# Side-chain changes in a nanobody designed against YukD

The target is YukD from Acetatifactor; the sequence used here may represent one domain of the protein. The modelled binding site consists of a helical face, a short stretch of strand and the loop that joins them.

Target sequence: MAANKAIITLNLVSMGISHDLEVPLDISANELCAALFQRYMPDRDSDVQQYYLKSERPIALLRGERTLREYGLRDGSVINITR

Starting nanobody (VHH) sequence: QVQLVESGGGLVQAGGSLRLSCAVSGRTSDVKAVGWFRQAPGKEREFVAGIKSFLGVTYVADSAKGRFTISRDNAKNSVYLQMDSLKPEDTALYYCAAAVRYFRGGNFDPSAFDYWGQGTQVTVSS

This is the structural model for those sequences.
């Protein structure tokens, strides 16, 4: 059976915060960004446009309508919220 | 398939509060979002508040901001709409609905929702 979720390490780089997060693989990078920014960046108007998501394992800039599965994210991937 | 059952509606005086509940059953793992909608007589069904499954991201319509709060209890497969400072304009049949397909952002258009409850009546008197 194919996995529909993955456990990744989430780093909020500017705050030095790191923890594990379970993410659904069939959401888009845009949807992931929106959810993470709402949860972790409460003042989102202009400041959200300054942040982006970079993954590791594999290295990628997460944006657009490609799904996390299409990017190749999996258990042990890293997602960095950075500017 | 997903089933939704609303409860908690009733008659309340203006300024009062009600809490609506939506019990979600069936293939609940397929649910990507739950939304509350309402329809007053002679008007179109309109979005009130919604919650997406991933990270519990919430959205509230402008007419309800500051007065209504959506929340969920995953252990009970239930979604709640806390309605405070109720006005006669809030009188409507309130529905909960579930989407099993992803949709962009806060676009809680009724057409994005695949399963609907029967509705619970909220009546706010002056």
């Amino acid at each position: 059976m194919a996995a529909n979720k993955a456990i990744i390490t989430l780093n909020l780089v500017s705050m030095g915060i790191s923890h594990d997060l379970e993410v659904p693989l069939d959401i888009s990078a845009n949807e992931l960004c929106a959810a993470l920014f709402q949860r972790y960046m409460p003042d989102r108007d202009s400041d959200v446009q300054q942040y982006y998501l970079k993954s590791e394992r594999p290295i990628a800039l997460l944006r657009g309508e490609r799904t996390l599965r299409e990017y190749g994210l999996r258990d042990g991937s890293v997602i960095n919220i950075t500017r | 398939q997903v089933q939704l059952v609303e409860s908690g509606g009733g008659l309340v005086q203006a300024g009062g509060s009600l809490r609506l509940s939506c019990a979600v059953s069936g293939r609940t793992s397929d649910v990507k979002a739950v939304g509350w909608f309402r329809q007053a007589p002679g008007k179109e069904r309109e979005f009130v508040a919604g919650i997406k499954s991933f990270l519990g991201v919430t959205y509230v319509a402008d007419s309800a901001k500051g007065r209504f709060t959506i929340s969920r209890d995953n252990a009970k497969n239930s979604v709640y709409l806390q309605m405070d400072s109720l006005k006669p304009e809030d009188t409507a049949l309130y529905y909960c609905a579930a989407a099993v397909r992803y949709f962009r952002g806060g676009n809680f258009d009724p057409s994005a929702f695949d399963y609907w409850g029967q509705g619970t009546q909220v009546t706010v008197s002056s």

All structures and effects on binding described here are computational predictions, not measurements. Residues are numbered sequentially along each chain, without an antibody numbering scheme.

On the target, L21 to P24 lie in the strand, D26 to S28 in the loop, and the site residues from N30 to Y40 on the helical face. The binder approaches through its CDR2 and CDR3 loops. Each variant is made from the running best and compared with it, beginning with the starting design.

## CDR2 and CDR3 across the site

Binder mutation F54M is predicted to weaken binding and is not kept. In CDR2, F54 rests against target V23, P24, I27, L32 and A35, a nonpolar patch where strand, loop and helix meet. With methionine, the binder cannot be placed reliably, so its new contacts are unknown. A thin, flexible chain may cover this patch less well than a broad, rigid ring.

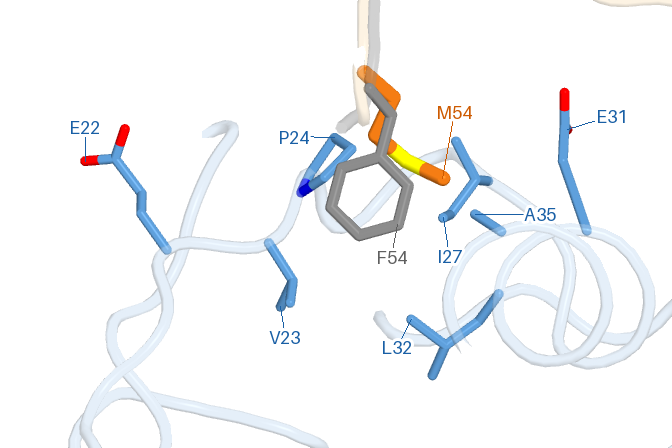
F54M laid onto the earlier design's pose, with the old side chain in gray, the new one in orange and target residues, including V23, P24, I27 and L32, in blue. Only one of the repeated predictions is pictured each time, with dashes for its possible hydrogen bonds; only those that persist from model to model count as bonds in the text.

At the next CDR2 position, L55H is expected to hurt, and the running best is unchanged. The leucine lies against A35, L36 and R39 on the target's helical face, whereas the histidine variant has no dependable binding geometry. A polar ring is plausibly a poor partner for two aliphatic residues and the hydrocarbon stem of an arginine.

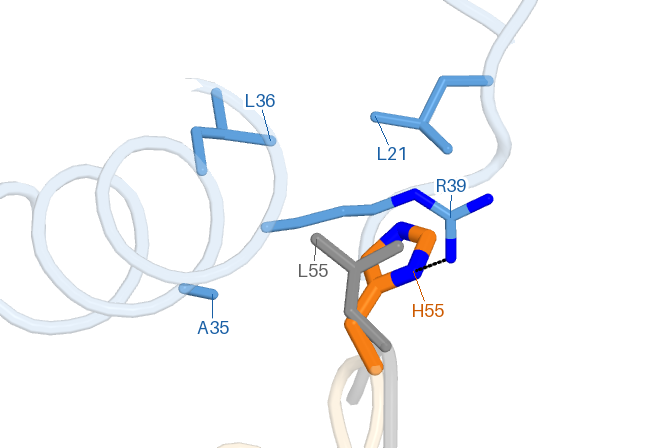
Binder mutation L55H beside target L21, A35, L36 and R39.

In CDR3, Y102G leaves predicted affinity about the same and is not adopted. The tyrosine contacts target D26, I27 and E31, while glycine, which has no side chain, makes no persistent contact. Elsewhere, binder K32 gains a salt bridge to target D26. That pairing may offset the lost packing, or the ring may contribute little to begin with.

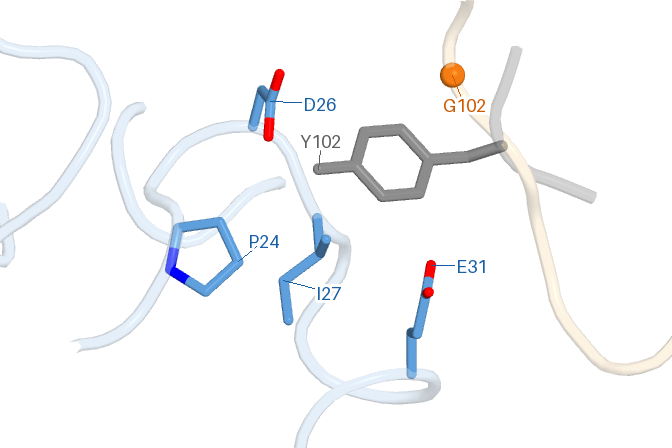
Binder mutation Y102G with target P24, D26, I27 and E31.

## CDR2 along the helix and strand

Predicted affinity decreases with binder mutation L55V, so leucine stays. Its contacts with target A35, L36 and R39 give way to an uncertain placement of the binder. Valine is also nonpolar, but it is one carbon shorter and branches next to the backbone, which suggests that this position needs leucine's reach or shape as well as its hydrophobicity.

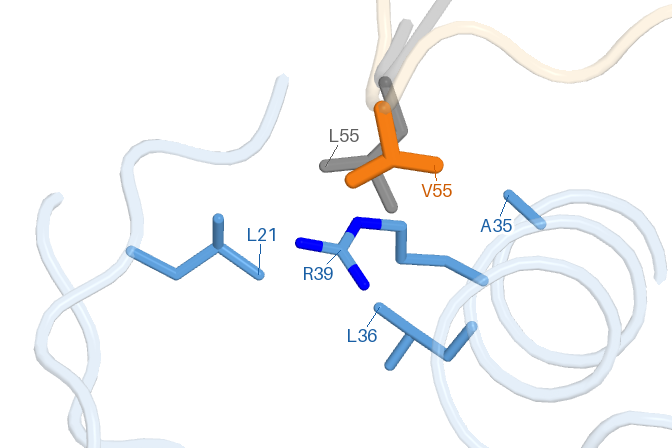
Binder mutation L55V facing target L21, A35, L36 and R39.

The CDR2 mutation V57P is predicted to weaken binding and is set aside. V57 sits against target A35 and Q38; the proline variant yields no trustworthy arrangement of the complex. Proline restricts the backbone and removes its amide hydrogen, so it could distort the segment in which neighbouring binder T58 hydrogen-bonds to target Q38.

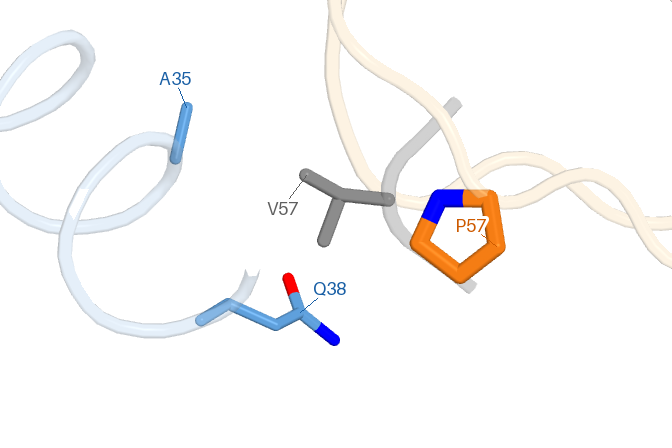
Binder mutation V57P next to target A35 and Q38.

Binder mutation L55F is expected to hurt and is not carried forward. Where leucine meets target A35, L36 and R39, the contacts of phenylalanine cannot be assigned with confidence. The side chain remains hydrophobic but becomes larger and flatter, and it may not fit the space against the helix.

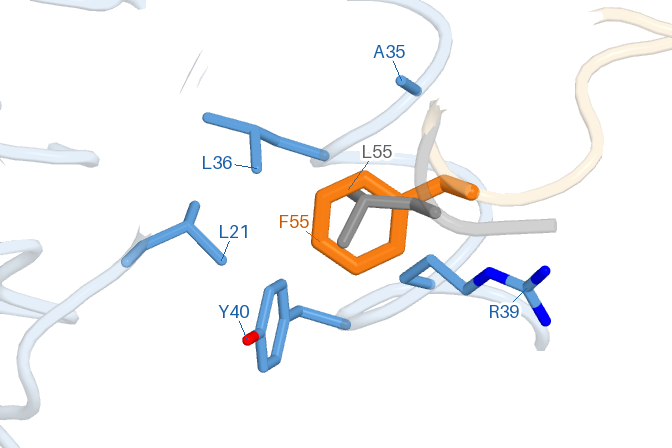
Binder mutation L55F with target L21, A35, L36, R39 and Y40.

With F54L in the binder, predicted affinity decreases, and phenylalanine is retained. The ring spans the target patch from V23 and P24 across to L32 and A35, whereas the leucine variant lacks a well-defined bound position. Taken with the methionine result, this suggests that nonpolar character alone cannot replace the aromatic surface.

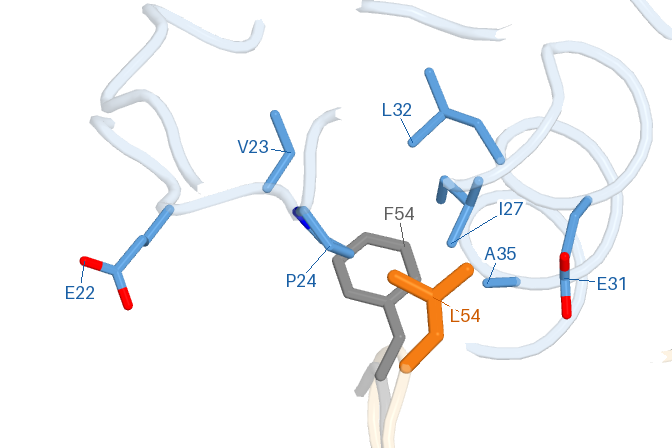
Binder mutation F54L laid onto the earlier design's pose, near target V23, P24, I27, L32 and A35.

The CDR2 mutation T58N has no appreciable effect on predicted binding, and the running best keeps threonine. Both residues make a backbone hydrogen bond with target Q38, and a main-chain interaction would plausibly tolerate a change of side chain. Binder G105 also gains a backbone hydrogen bond to target E31, without an evident net benefit.

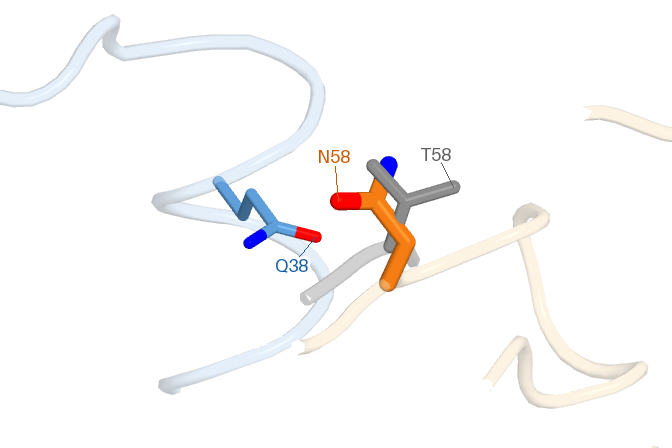
Binder mutation T58N beside target Q38.

Binder mutation L55Y is predicted to weaken binding and is dropped. Leucine's packing against target A35, L36 and R39 is replaced by a complex too uncertain to interpret. Tyrosine adds both bulk and a polar hydroxyl. Since histidine, valine and phenylalanine also fall short, the simplest inference is a preference for leucine's particular size and branching.

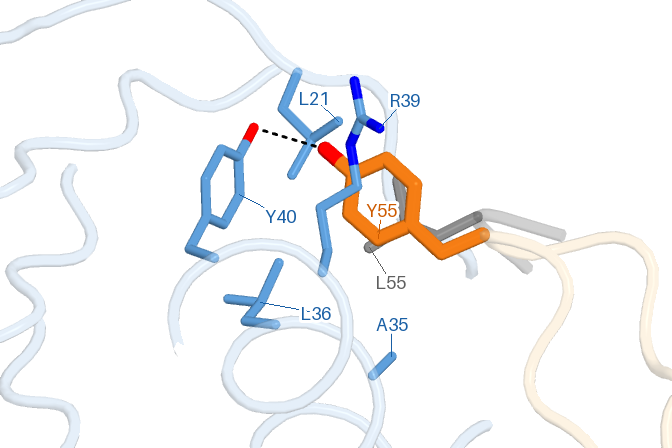
Binder mutation L55Y among target L21, A35, L36, R39 and Y40.

F54Q in the binder is expected to hurt, leaving the starting design as the running best. Phenylalanine covers target V23, P24, I27, L32 and A35, but no reliable placement emerges for the glutamine variant. Besides lacking the ring, glutamine would probably bring its amide against side chains that offer no hydrogen-bond partners.

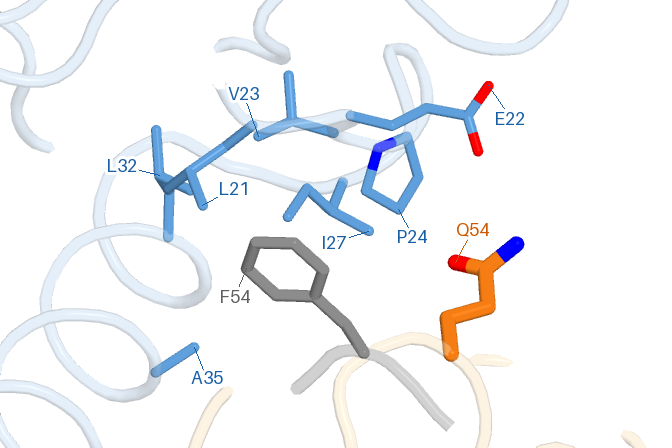
Binder mutation F54Q with target residues including V23, P24, I27, L32 and A35.

## The polar edge at CDR3 and the adjoining CDR2 contacts

The CDR3 mutation F103Y is predicted to strengthen binding, and this variant becomes the running best. F103 only grazes target E31, and Y103 has no consistent contact with the target. The gains appear elsewhere: binder K52, already salt-bridged to target E31, now also packs against it, and binder R104, initially paired with target E65, forms a salt bridge with target E70. The added hydroxyl may alter how the loop sits or better suit an exposed position, but the residue's own contacts do not explain the result.

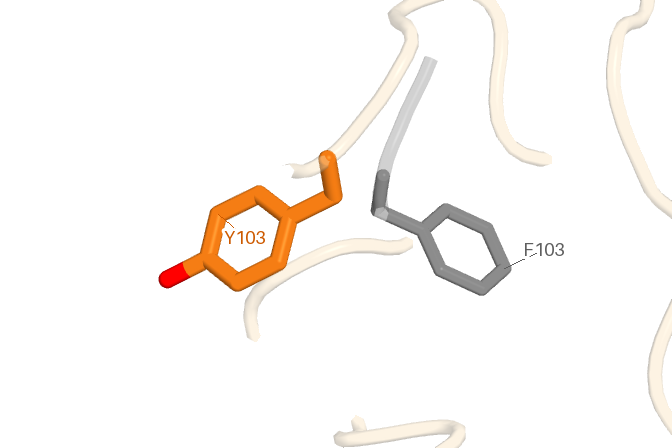
Binder mutation F103Y, with the old binder laid onto the new pose and no target residue close enough to be drawn.

In the binder carrying Y103, F54M produces a large decrease in predicted affinity and is discarded. The phenylalanine's fit on the nonpolar patch around target V23, P24 and I27 again gives way to an ill-defined complex. The change in CDR3 therefore does not appear to relieve the dependence on this ring.

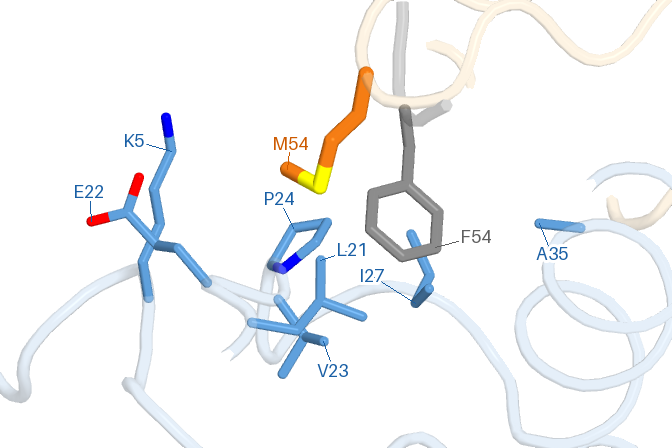
F54M in the Y103 binder, laid onto the earlier design's pose near target L21, V23, P24, I27 and A35.

The CDR3 charge reversal R104D is predicted to strengthen binding greatly and joins F103Y in the running best. Arginine's salt bridge to target E70 is lost. The much shorter aspartate hydrogen-bonds to target S28, and binder G105 gains a backbone hydrogen bond to target E31. D104 also lies close to that glutamate, a pairing of negative charges that would normally be unfavorable.

One interpretation is that a compact side chain lets CDR3 settle near the start of the target helix, outweighing the repulsion. The G105 bond is unlikely to be the whole explanation, because it also appears with T58N, where predicted binding hardly changes.

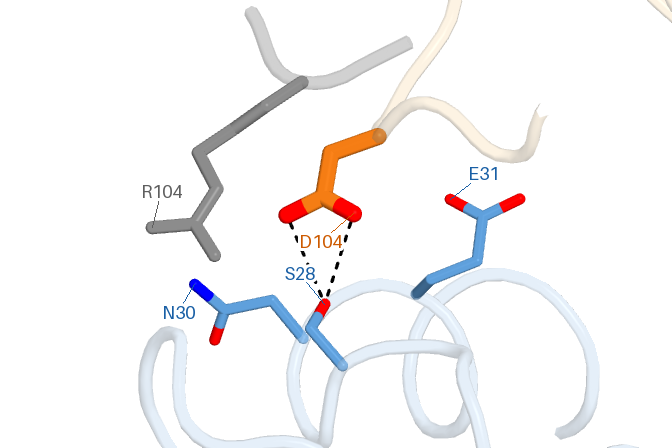
Binder mutation R104D near target S28, N30 and E31, with the old binder laid onto the new pose.

In CDR2, V57A is expected to hurt, so valine remains. Valine touches both A35 and Q38 of the target, whereas alanine reaches only A35. CDR3 changes too: binder G105 loses its backbone hydrogen bond to target E31, and binder D104 comes near another negative charge, target E65. The cost may reflect both reduced packing and a shift in how the binder sits.

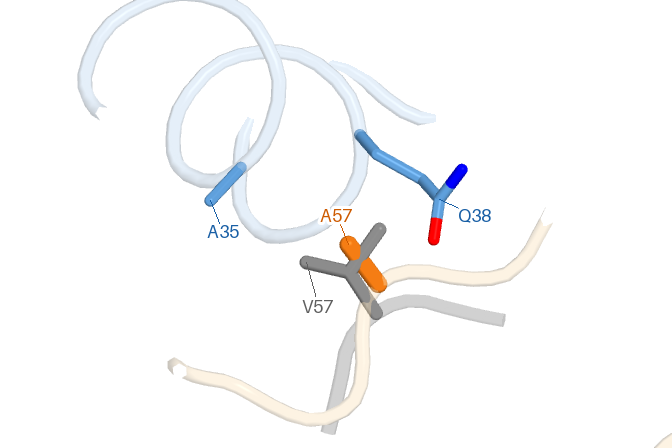
Binder mutation V57A against target A35 and Q38.

Predicted affinity decreases with the CDR3 mutation Y103K, which is not kept. In the running best, Y103 makes only a glancing contact with target E31, and lysine does the same, forming no salt bridge despite its opposite charge. The contacts leave the loss unexplained, although tyrosine may support the loop's shape in a way that a flexible lysine cannot.

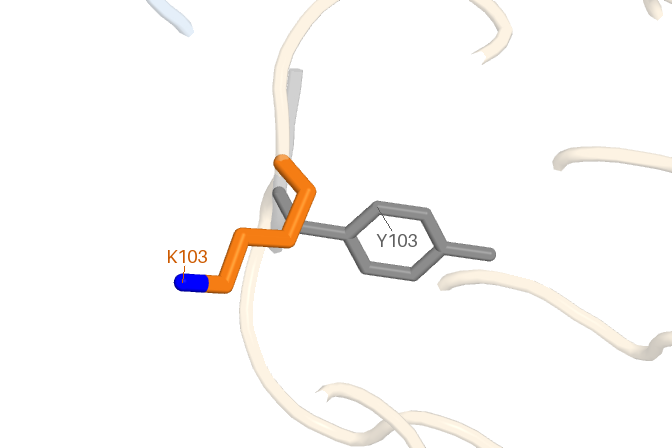
Binder mutation Y103K, with no target residue near enough to be shown.

Binder mutation D104S is predicted to weaken binding, and aspartate is retained. Serine preserves the hydrogen bond to target S28, adds one to target E65 and removes the negative charge beside target E31. These changes look favorable, so the contacts do not account for the outcome. A short side chain and a bond to target S28 are apparently insufficient to match aspartate, whose carboxylate may accept a stronger hydrogen bond or favor a particular loop conformation.

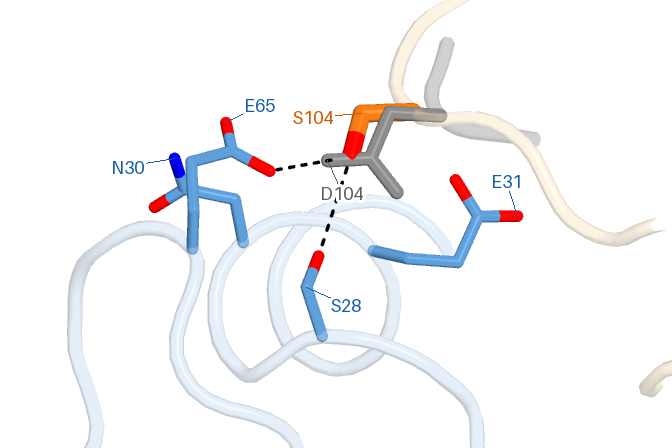
Binder mutation D104S with target S28, N30, E31 and E65.

## The interface as a whole

The best design overall carries F103Y and R104D, with CDR2 unchanged. It is predicted to bind far more strongly than the starting design, and confidence in its modelled interface is moderate.

Final nanobody sequence: QVQLVESGGGLVQAGGSLRLSCAVSGRTSDVKAVGWFRQAPGKEREFVAGIKSFLGVTYVADSAKGRFTISRDNAKNSVYLQMDSLKPEDTALYYCAAAVRYYDGGNFDPSAFDYWGQGTQVTVSS

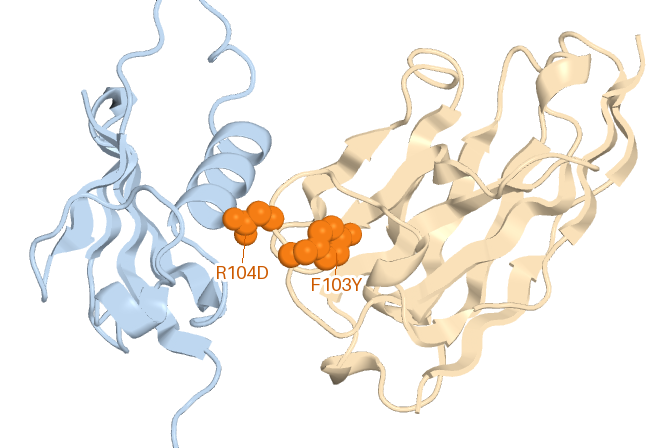
The whole final complex, with the target in pale blue, the binder in pale orange and the side chains changed by F103Y and R104D as orange spheres.

The predictions favor a binder whose CDR2 supplies closely fitted nonpolar side chains: an aromatic F54 on target V23, P24, I27, L32 and A35; L55 on target A35 and L36; and V57 reaching target A35 and Q38. Around this core, binder K52 forms a salt bridge with target E31, although no variant tests its importance. Binder position 58 keeps its backbone bond to target Q38 as either threonine or asparagine. Binder Y102 lies on target P24, D26 and I27, but its ring appears dispensable in the starting design.

In CDR3, the predictions favor tyrosine at 103, despite its minimal target contact, and aspartate at 104, bonded to target S28 while the backbone of binder G105 engages target E31. They argue against methionine, leucine or glutamine at binder position 54, valine or the tested rings at 55, and proline or alanine at 57. They also caution against choosing positive residues simply because the nearby target surface is acidic: lysine at 103 and arginine at 104 both give weaker predicted binding than the residues retained there.